User: The target is a thiol-disulfide isomerase/thioredoxin from Fibrobacteraceae.

Target sequence: MKFFRPQILLFGVALALGLSACSDAQYDRIPEKVEGYEGVNLFVFHTSWCGYCNAELPTLKKIYAEYSPCGLHVIGVNEDDDEKTMLEFVKAREIPYPVVYWDFKLMKKFGHPRSIPTHFLIDSTGNIQMRQIGLLNEKILRTQIEKALDVTHCRP

Starting minibinder sequence: QTEEEEKIDRIQFEIYRTIRRIFSRVGPDSDAYHEAIVAVEDLFERLTSVEEYRALLRAIEAIEAAQ

A model of the two together, with the target as the first chain:
């Protein structure tokens, strides 16, 4: 019986280069600000094969529909193996907001999220107002969006 | 030094891309992907030279090629 397990990959990397048993609370290289985007932006790092990424799509679509009239931009950052996979995913799931393929420039701006999905809410001054790892918490996200947009409810 | 740092950043990017390809090929497992990312980032805290980063990339590429 042959198994190709991710643990074998992790073990091989650690042994080949020397095992670090140290700090498990490693920090992402996250800047304080993300520039180059107008207004309030929600960035969602994901892949097509990610279960939590797929599970939160209905919530993200709902949030996009509700808050985009008030100035929220939503941008998916896709980390699939190639752009064709990304484009097929966007089409198959009918994602209504822009999705861009992860590249070096995005890595410089956001670092590399350790887990997916990861969400960044960037306020209108470019500050990272919220970073959430794992399955989206809708209540927290809505509160932060409304704070960043300076609204009590979104009214078109 | 800025040129050296940029070379290291680009090699780190290629390391991340290679890990993503590995997990795309062996099936979805977000915990195992997360553990692999944490492991290489722990190594990034210890590595100091372009050549050490290139050696890491080659080791990960060898793992990819063995699939």
């Amino acid at each position: 019986m042959k198994f190709f397990r991710p643990q074998i990959l992790l073990f091989g990397v650690a042994l080949a280069l020397g095992l670090s048993a140290c700090s498990d609370a490693q920090y992402d290289r996250i800047p304080e600000k993300v520039e180059g985007y107008e207004g309030v932006n929600l960035f969602v790092f994901h892949t097509s094969w990610c279960g939590y990424c797929n599970a939160e799509l209905p919530t993200l679509k709902k949030i996009y529909a509700e808050y985009s009239p008030c100035g929220l931009h939503v941008i998916g950052v896709n980390e699939d193996d190639d752009e064709k996979t990304m484009l097929e995913f966007v089409k198959a799931r009918e994602i209504p907001y822009p999705v861009v393929y992860w590249d070096f420039k995005l890595m410089k701006k956001f670092g590399h999220p350790r887990s997916i999905p990861t969400h960044f809410l960037i306020d209108s001054t470019g500050n990272i107002q919220m970073r959430q790892i794992g399955l989206l918490n809708e209540k927290i996200l809505r509160t932060q969006i409304e704070k960043a947009l300076d609204v009590t409810h979104c009214r078109p | 030094q800025t040129e050296e740092e940029e070379k290291i950043d680009r090699i780190q990017f290629e390391i991340y891309r290679t890990i993503r390809r590995i997990f795309s090929r062996v099936g979805p497992d977000s915990d195992a992907y997360h553990e692999a990312i944490v492991a290489v980032e722990d190594l990034f805290e210890r590595l100091t030279s372009v050549e050490e980063y290139r050696a890491l990339l080659r080791a990960i590429e060898a793992i990819e090629a063995a699939q």

Model: All the structures and binding outcomes discussed here come from computation, and none is a measurement.

User: Is R21D/H34Y/L56F predicted to reduce the binder's affinity for the target?

Model: Yes, predicted affinity falls, so the starting design remains the reference. There, binder Arg21 lies against target Asp81, His34 touches target Arg114 and hydrogen-bonds to Ser115, and Leu56 meets target Leu17. The candidate cannot be placed reliably, so its contacts are unknown. One plausible cost is repulsion between the new Asp21 and target Asp81.

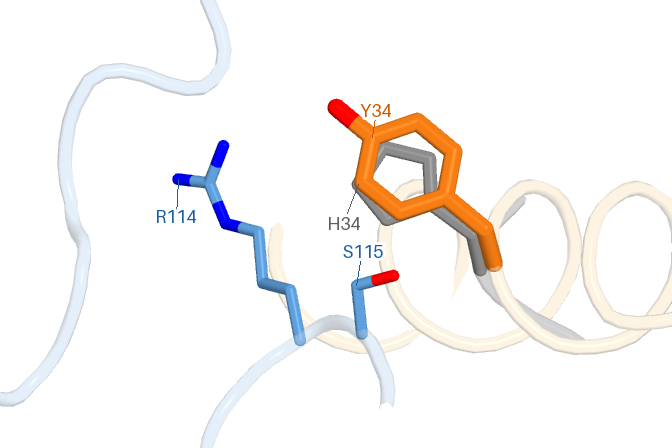
H34Y is shown beside target Arg114 and Ser115, with the old side chain gray, the new one orange and target residues blue. Each close-up shows one of several predicted models, with close polar atoms joined by dashes; the text counts only contacts that most of the models share.

User: Could R21D/L43P/R46I cost the binder some of its modelled grip?

Model: Yes, the modelled grip loosens, and no dependable binding position emerges. In the binder's second helix, Leu43 normally touches target Leu17 and Arg46 hydrogen-bonds to target Ser20. Proline tends to disrupt helices, isoleucine cannot make that side-chain bond, and Asp21 again brings a negative charge near target Asp81. Any of these could contribute.

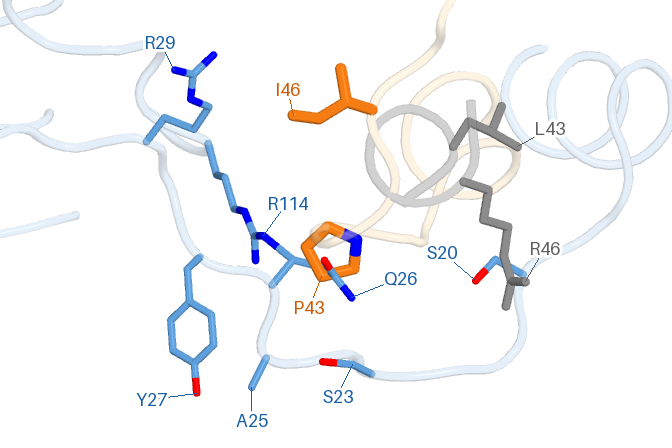
L43P and R46I are overlaid on the reference pose near target Ser20, Ser23 and Ala25.

User: Is R10E/R20M/E41M predicted to improve on the reference?

Model: No, it is predicted to be a large step backward, with its placement unresolved. In the reference, binder Arg10 rests against target Phe104, Arg20 against target Glu79 and Trp102, and Glu41 forms a salt bridge with target Arg114. The methionines probably give up favorable charge pairing at separate parts of the interface.

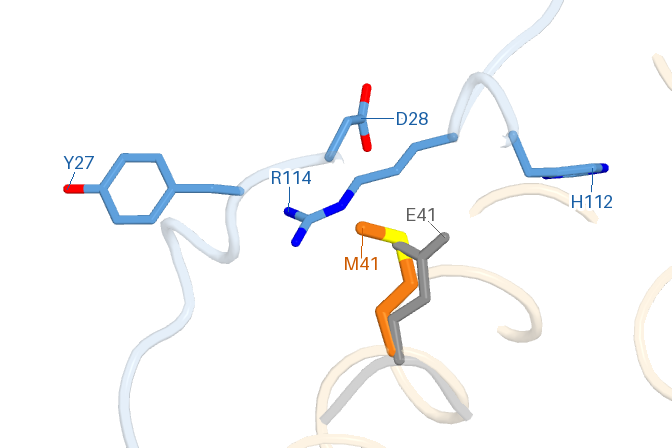
E41M is overlaid on the reference pose near target His112 and Arg114.

User: Characterise the predicted binding outcome of R21K/H34Y/I60W.

Model: Predicted binding is about unchanged, and the reference stays. Binder Lys21 only grazes target Asp81, while Tyr34 keeps the contact with target Arg114 but lacks the hydrogen bond to Ser115. Position 60, in the third helix, has no consistent target contact with either side chain. Binder Ala32 and Glu35 also leave target Pro6 and Leu10. Since H34Y is tolerated here, Asp21 becomes a likelier culprit in the first candidate.

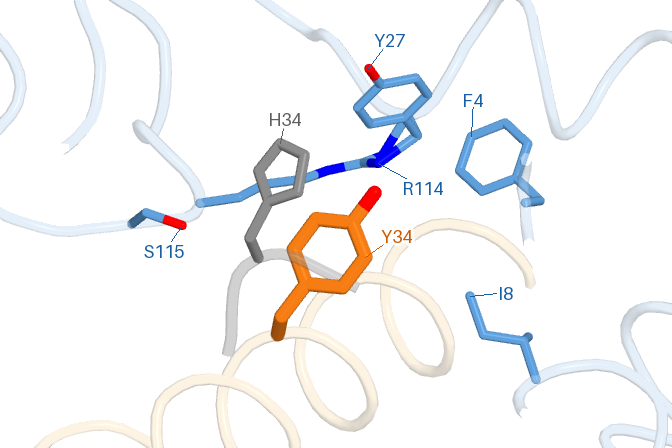
H34Y is shown with target Tyr27, Arg114 and Ser115.

User: Does F13R/R20Q/I22M lower the computed affinity?

Model: Yes, computed affinity decreases, and the binder's position becomes uncertain. Its Phe13, in the first helix, normally nestles among target Trp102, Asp103, Phe104 and Met107, a largely hydrophobic patch that probably suits a charged arginine poorly. Gln20 also removes the positive charge beside target Glu79, and Met22 replaces an isoleucine touching target Leu9.

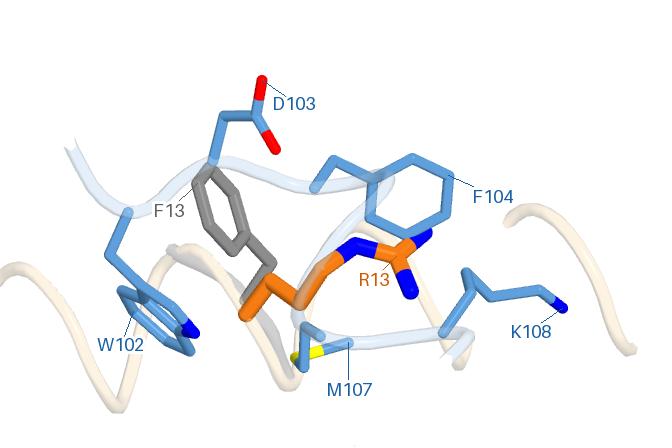
F13R is overlaid on the reference pose among target Trp102, Asp103, Phe104 and Met107.

User: Could D29Y/V38E/R46F weaken the predicted hold on the target?

Model: Yes, the predicted hold slackens, with no trustworthy arrangement of the complex. Binder Asp29, in a loop, and Val38 only brush target Trp49 and Arg114, respectively, so their old contacts explain little. Phe46 cannot reproduce the arginine's hydrogen bond to target Ser20, which may account for part of the loss.

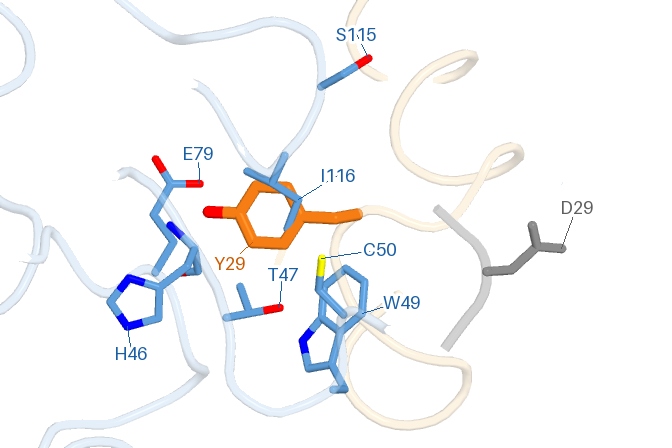
D29Y is overlaid on the reference pose near target Trp49, Cys50 and Ile116.

User: Do the predictions rate R10E/A39V/D42A as an improvement?

Model: No, they rate it a step backward and leave its placement in doubt. Binder Ala39 has no lasting target contact and Asp42 just skims target Ser23. That makes Arg10 a natural suspect, since it lies against target Phe104 and a shorter, negative glutamate may suit the aromatic ring less well. Its effect is not isolated, however.

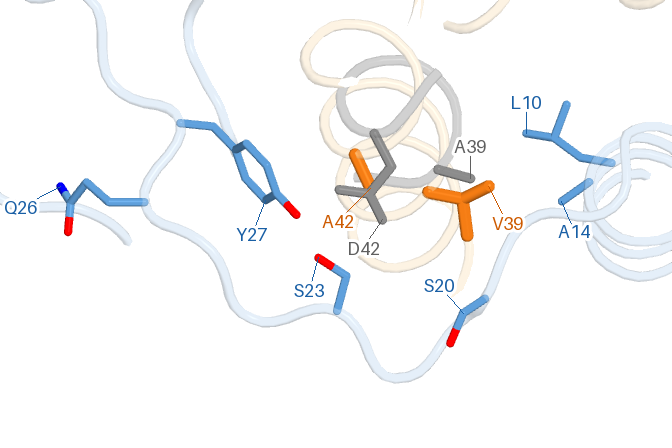
D42A and A39V are shown near target Ser20, Ser23 and Gln26.

User: Describe the computed outcome of R17N/E41D/L56F.

Model: Computed binding improves, and this candidate becomes the reference. Where binder Arg17 leaned on target Trp102, Asn17 hydrogen-bonds to it. The shorter Asp41 keeps the salt bridge to target Arg114 and also nestles against that residue. The binder shifts, and Phe56 meets target Val13 where Leu56 met Leu17. Binder Tyr16, Ala32 and Glu35 lose their contacts with target Trp102, Pro6 and Leu10, respectively. Shorter polar side chains may allow a snugger fit, though no single change can take the credit.

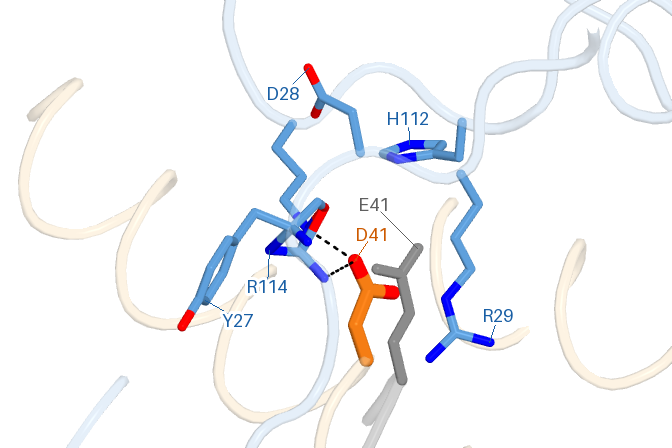
E41D is shown with target Tyr27, His112 and Arg114.

User: Is Y16E/R20K/R46F expected to reduce affinity?

Model: Yes, expected affinity drops sharply, and the complex has no reliable arrangement. In the new reference, binder Tyr16 lies against target Met107 and His112, while Arg20 forms a salt bridge with target Glu79 and hydrogen-bonds to its backbone. Glu16 discards the ring, and Lys20 keeps the charge but may not reproduce arginine's bonding geometry. Phe46 also forfeits a hydrogen bond to the backbone of target Ser20.

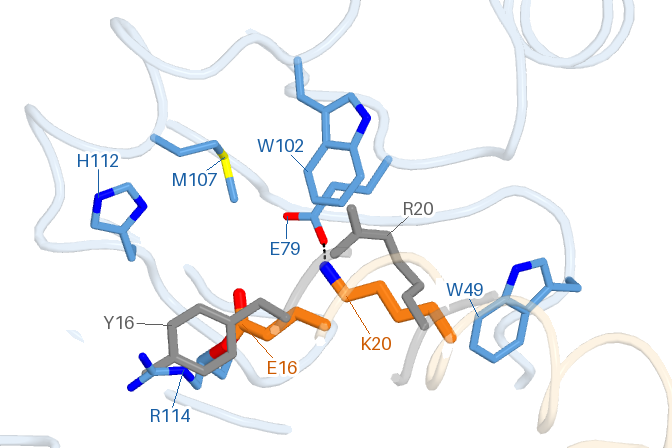
R20K and Y16E are shown with target Glu79, Trp102, Met107 and His112.

User: Could R20E/A32V/E45R loosen the modelled grip?

Model: Yes, the modelled grip loosens greatly, and the binder finds no convincing position. Its Ala32 only grazes target Gln7, and its Glu45 lightly touches target Ala25, Gln26 and Arg29. The charge reversal at position 20 is the likeliest cause, since it would replace the salt bridge to target Glu79 with repulsion.

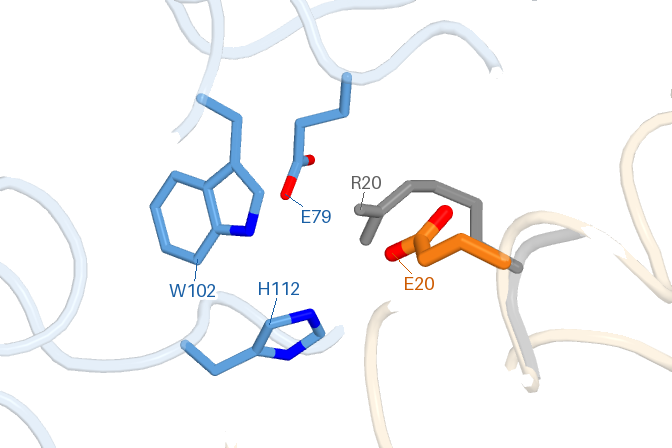
R20E is overlaid on the reference pose beside target Glu79, Trp102 and His112.

User: Is R10E/P28F/L43E a predicted advance on the reference?

Model: No, it is a major predicted setback, without a dependable placement. Binder Arg10 normally contacts target Phe104, the loop residue Pro28 contacts target Trp49, and Leu43 now contacts target Leu19. The glutamates introduce negative charge beside hydrophobic partners, and phenylalanine may crowd the loop. Every candidate with R10E so far has fared worse, though always alongside other changes.

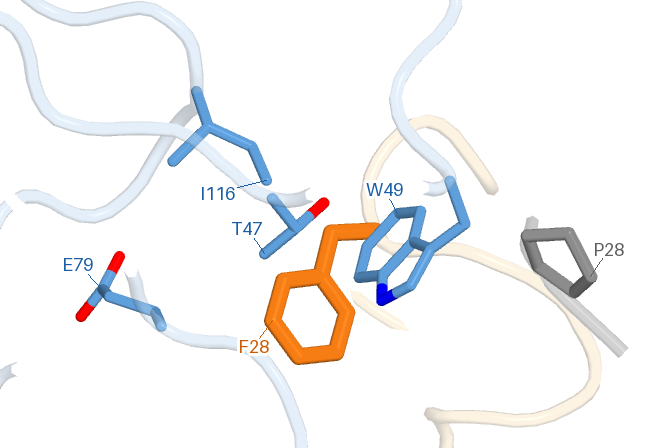
P28F is overlaid on the reference pose near target Thr47, Trp49 and Ile116.

User: Characterise the modelled outcome of E6Q/N17Y/R20H.

Model: Modelled binding is severely impaired, and the new contacts cannot be read reliably. Binder Glu6 touches target Phe104 and forms a salt bridge with Lys108, which neutral glutamine cannot retain. Bulky Tyr17 may disturb the hydrogen bond that asparagine makes to target Trp102. His20, short and mostly uncharged, is probably a poor substitute for arginine at target Glu79.

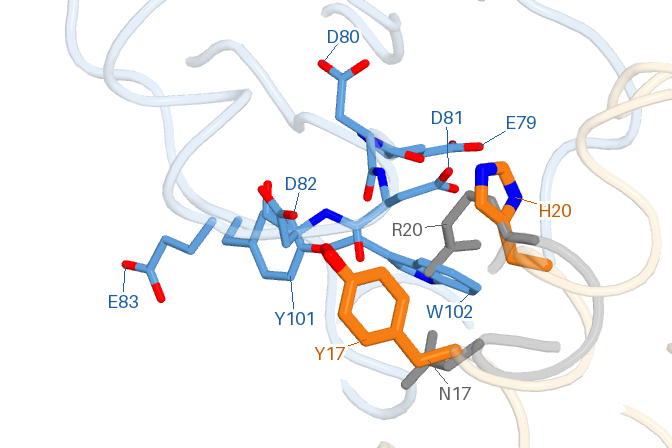
N17Y and R20H are shown near target Glu79, Asp81 and Trp102.

User: Does F13W/Y16F/V38I reduce the predicted affinity?

Model: Yes, predicted affinity falls steeply despite the conservative substitutions, and the placement is uncertain. Binder Trp13 may be too large for the site around target Trp102, Phe104 and Met107. Phe16 removes the hydroxyl from a ring beside target Met107 and His112, and Ile38 adds bulk where valine meets target Arg114. The old contacts do not reveal which matters most.

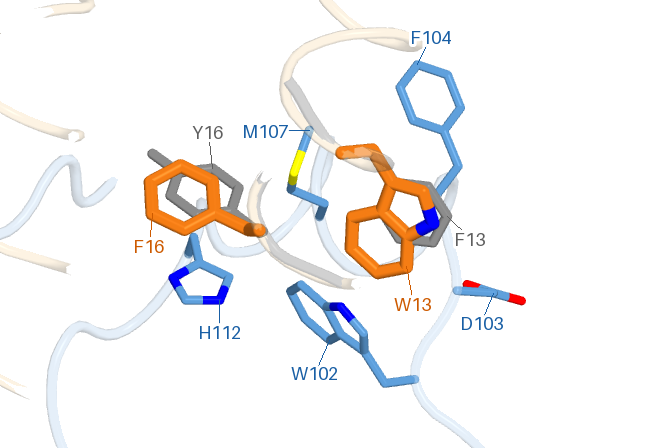
F13W and Y16F are overlaid on the reference pose with target Trp102, Phe104, Met107 and His112.

User: Could L43I/F56K/A59K cost the binder some of its computed grip?

Model: Yes, the computed grip weakens greatly, leaving no credible binding position. Binder Leu43 contacts target Leu19, while Phe56 rests on target Val13 and Ala59 brushes it. The lysines put charge on this greasy surface of the third helix and might also unsettle the binder's own fold. Isoleucine at position 43 stays hydrophobic but alters the shape.

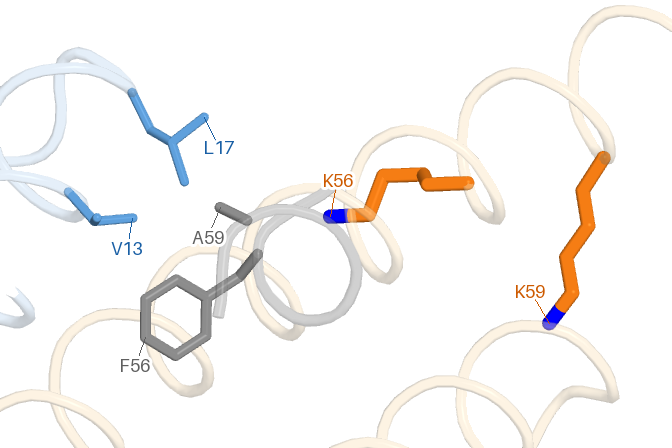
F56K and A59K are overlaid on the reference pose near target Val13 and Leu17.

User: Is Q1E/R20Y/H34D predicted to beat the reference?

Model: No, it is predicted to fall far behind, and it cannot be positioned with confidence. In the reference, binder Gln1 hydrogen-bonds to target Lys108 and His34 to target Ser115. Glu1 could still pair with the lysine, but Asp34 removes a ring, and Tyr20 cannot form the salt bridge to target Glu79. Losing Arg20 again accompanies a decline, which suggests that it anchors the interface.

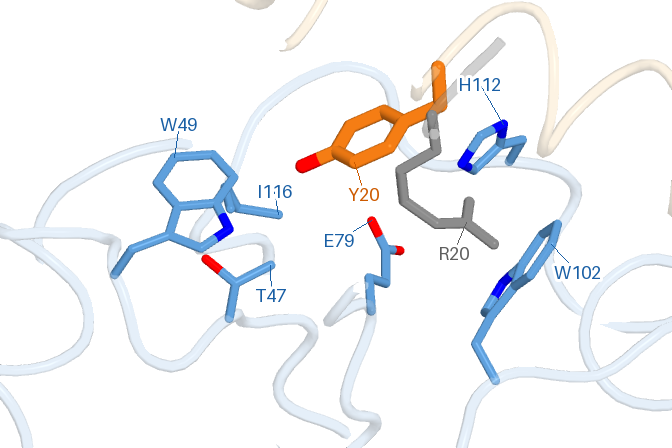
R20Y is shown with target Trp49, Glu79, Trp102 and His112.

User: Describe the predicted outcome of F13A/V26N/L43R.

Model: Predicted binding is heavily impaired, with no settled placement. Binder Ala13 would leave a gap where phenylalanine fills the patch around target Trp102, Phe104 and Met107. Binder Val26 and Leu43, which touch target Pro6 and Leu19, both become polar. Candidates with arginine, tryptophan or alanine at position 13 all fare worse, suggesting that both size and hydrophobicity matter there.

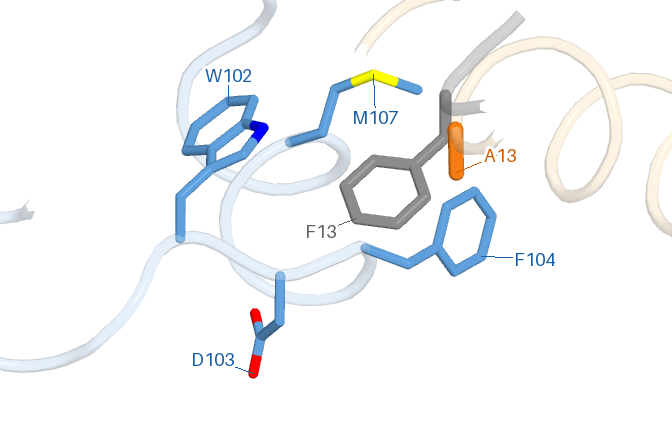
F13A is overlaid on the reference pose among target Trp102, Asp103, Phe104 and Met107.

User: Does Q12A/P28G/S30A lower the modelled affinity?

Model: No, modelled affinity rises greatly, and this candidate becomes the reference. Binder Gln12 and Ser30 had no consistent target contact, whereas Ala12 sits against target Tyr27 and Ala30 against target Tyr52. Gly28 only skims target Trp49, which proline touched more fully.

The binder shifts, so that its Asp9 and Tyr16 also meet target Tyr27, with Asp9 adding a hydrogen bond. Binder Phe56 leaves target Val13, and Asp41 lies less closely against target Arg114 but keeps the salt bridge. The small alanines may make room for the target's tyrosines, and glycine may let the loop adjust, but their contributions cannot be separated.

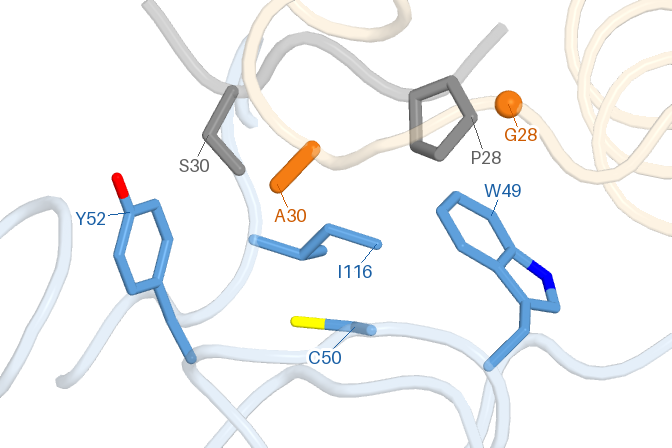
S30A and P28G are shown with target Trp49, Cys50, Tyr52 and Ile116.

User: Could D9P/A12I/D41L weaken the expected hold on the target?

Model: Yes, the expected hold weakens greatly, and the binder's position is unresolved. Its Asp9 normally hydrogen-bonds to target Tyr27 and touches Phe104, and proline would remove that bond and probably distort the first helix. Ile12 may crowd target Tyr27 where alanine fits. Leu41 replaces an aspartate that touches target Ala25 and forms the salt bridge to Arg114.

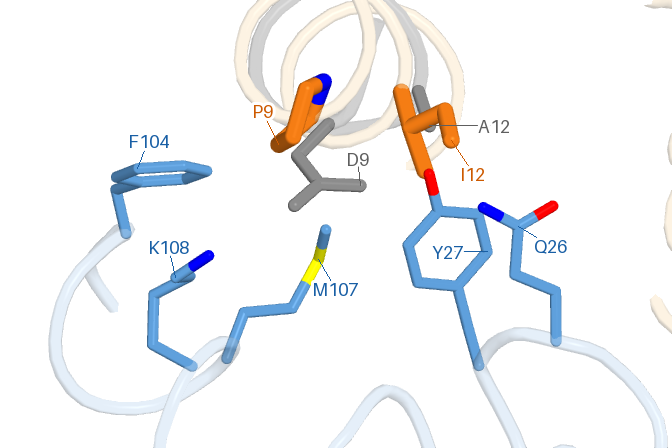
D9P and A12I are overlaid on the reference pose near target Tyr27, Phe104 and Lys108.

User: Which design comes out best overall?

Model: The one carrying R17N/E41D/L56F together with Q12A/P28G/S30A. It is predicted to bind far better than the starting design, and its interface is modelled with confidence.

Its sequence is: QTEEEEKIDRIAFEIYNTIRRIFSRVGGDADAYHEAIVAVDDLFERLTSVEEYRAFLRAIEAIEAAQ

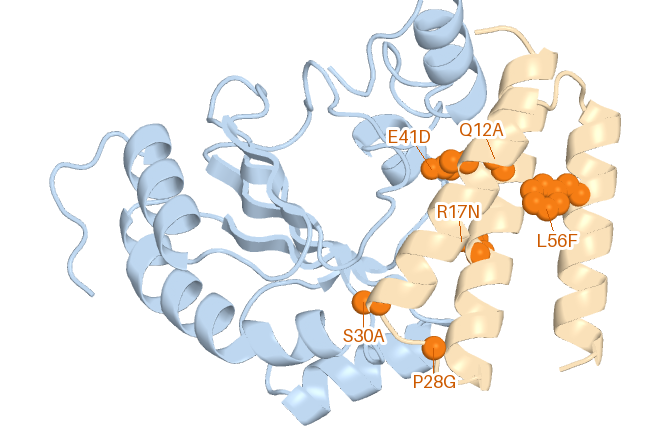
The final complex is shown with the target pale blue, the binder pale orange and the side chains that differ from the start as orange spheres.

User: What does this target want from a binder?

Model: The predictions favor an interface carried by the binder's first two helices. On the first, they favor phenylalanine at position 13 for the target's Trp102, Phe104 and Met107 patch, with Arg10 beside target Phe104 and Tyr16 against target Tyr27, Met107 and His112. Position 20 appears to need arginine, which bonds to target Glu79 and, in the best design, His112. Binder Asp9 and Asn17 supply hydrogen bonds to target Tyr27 and Trp102.

On the second helix, they favor a negative charge at position 41 for target Arg114, with Ile37 and Val38 alongside and a ring at position 34, where histidine also bonds to target Ser115. Binder Tyr33 and Phe44 add aromatic contacts with target Trp49 and Tyr27, respectively. Small side chains at positions 12 and 30 appear to suit target Tyr27 and Tyr52, accompanied by glycine at loop position 28.

The predictions discourage replacing binder Phe13, Tyr16 or Arg20, putting acidic residues at positions 10 or 21, removing the charge at position 41, and placing proline within a helix. Because every candidate combines several changes, these preferences for individual positions remain inferences.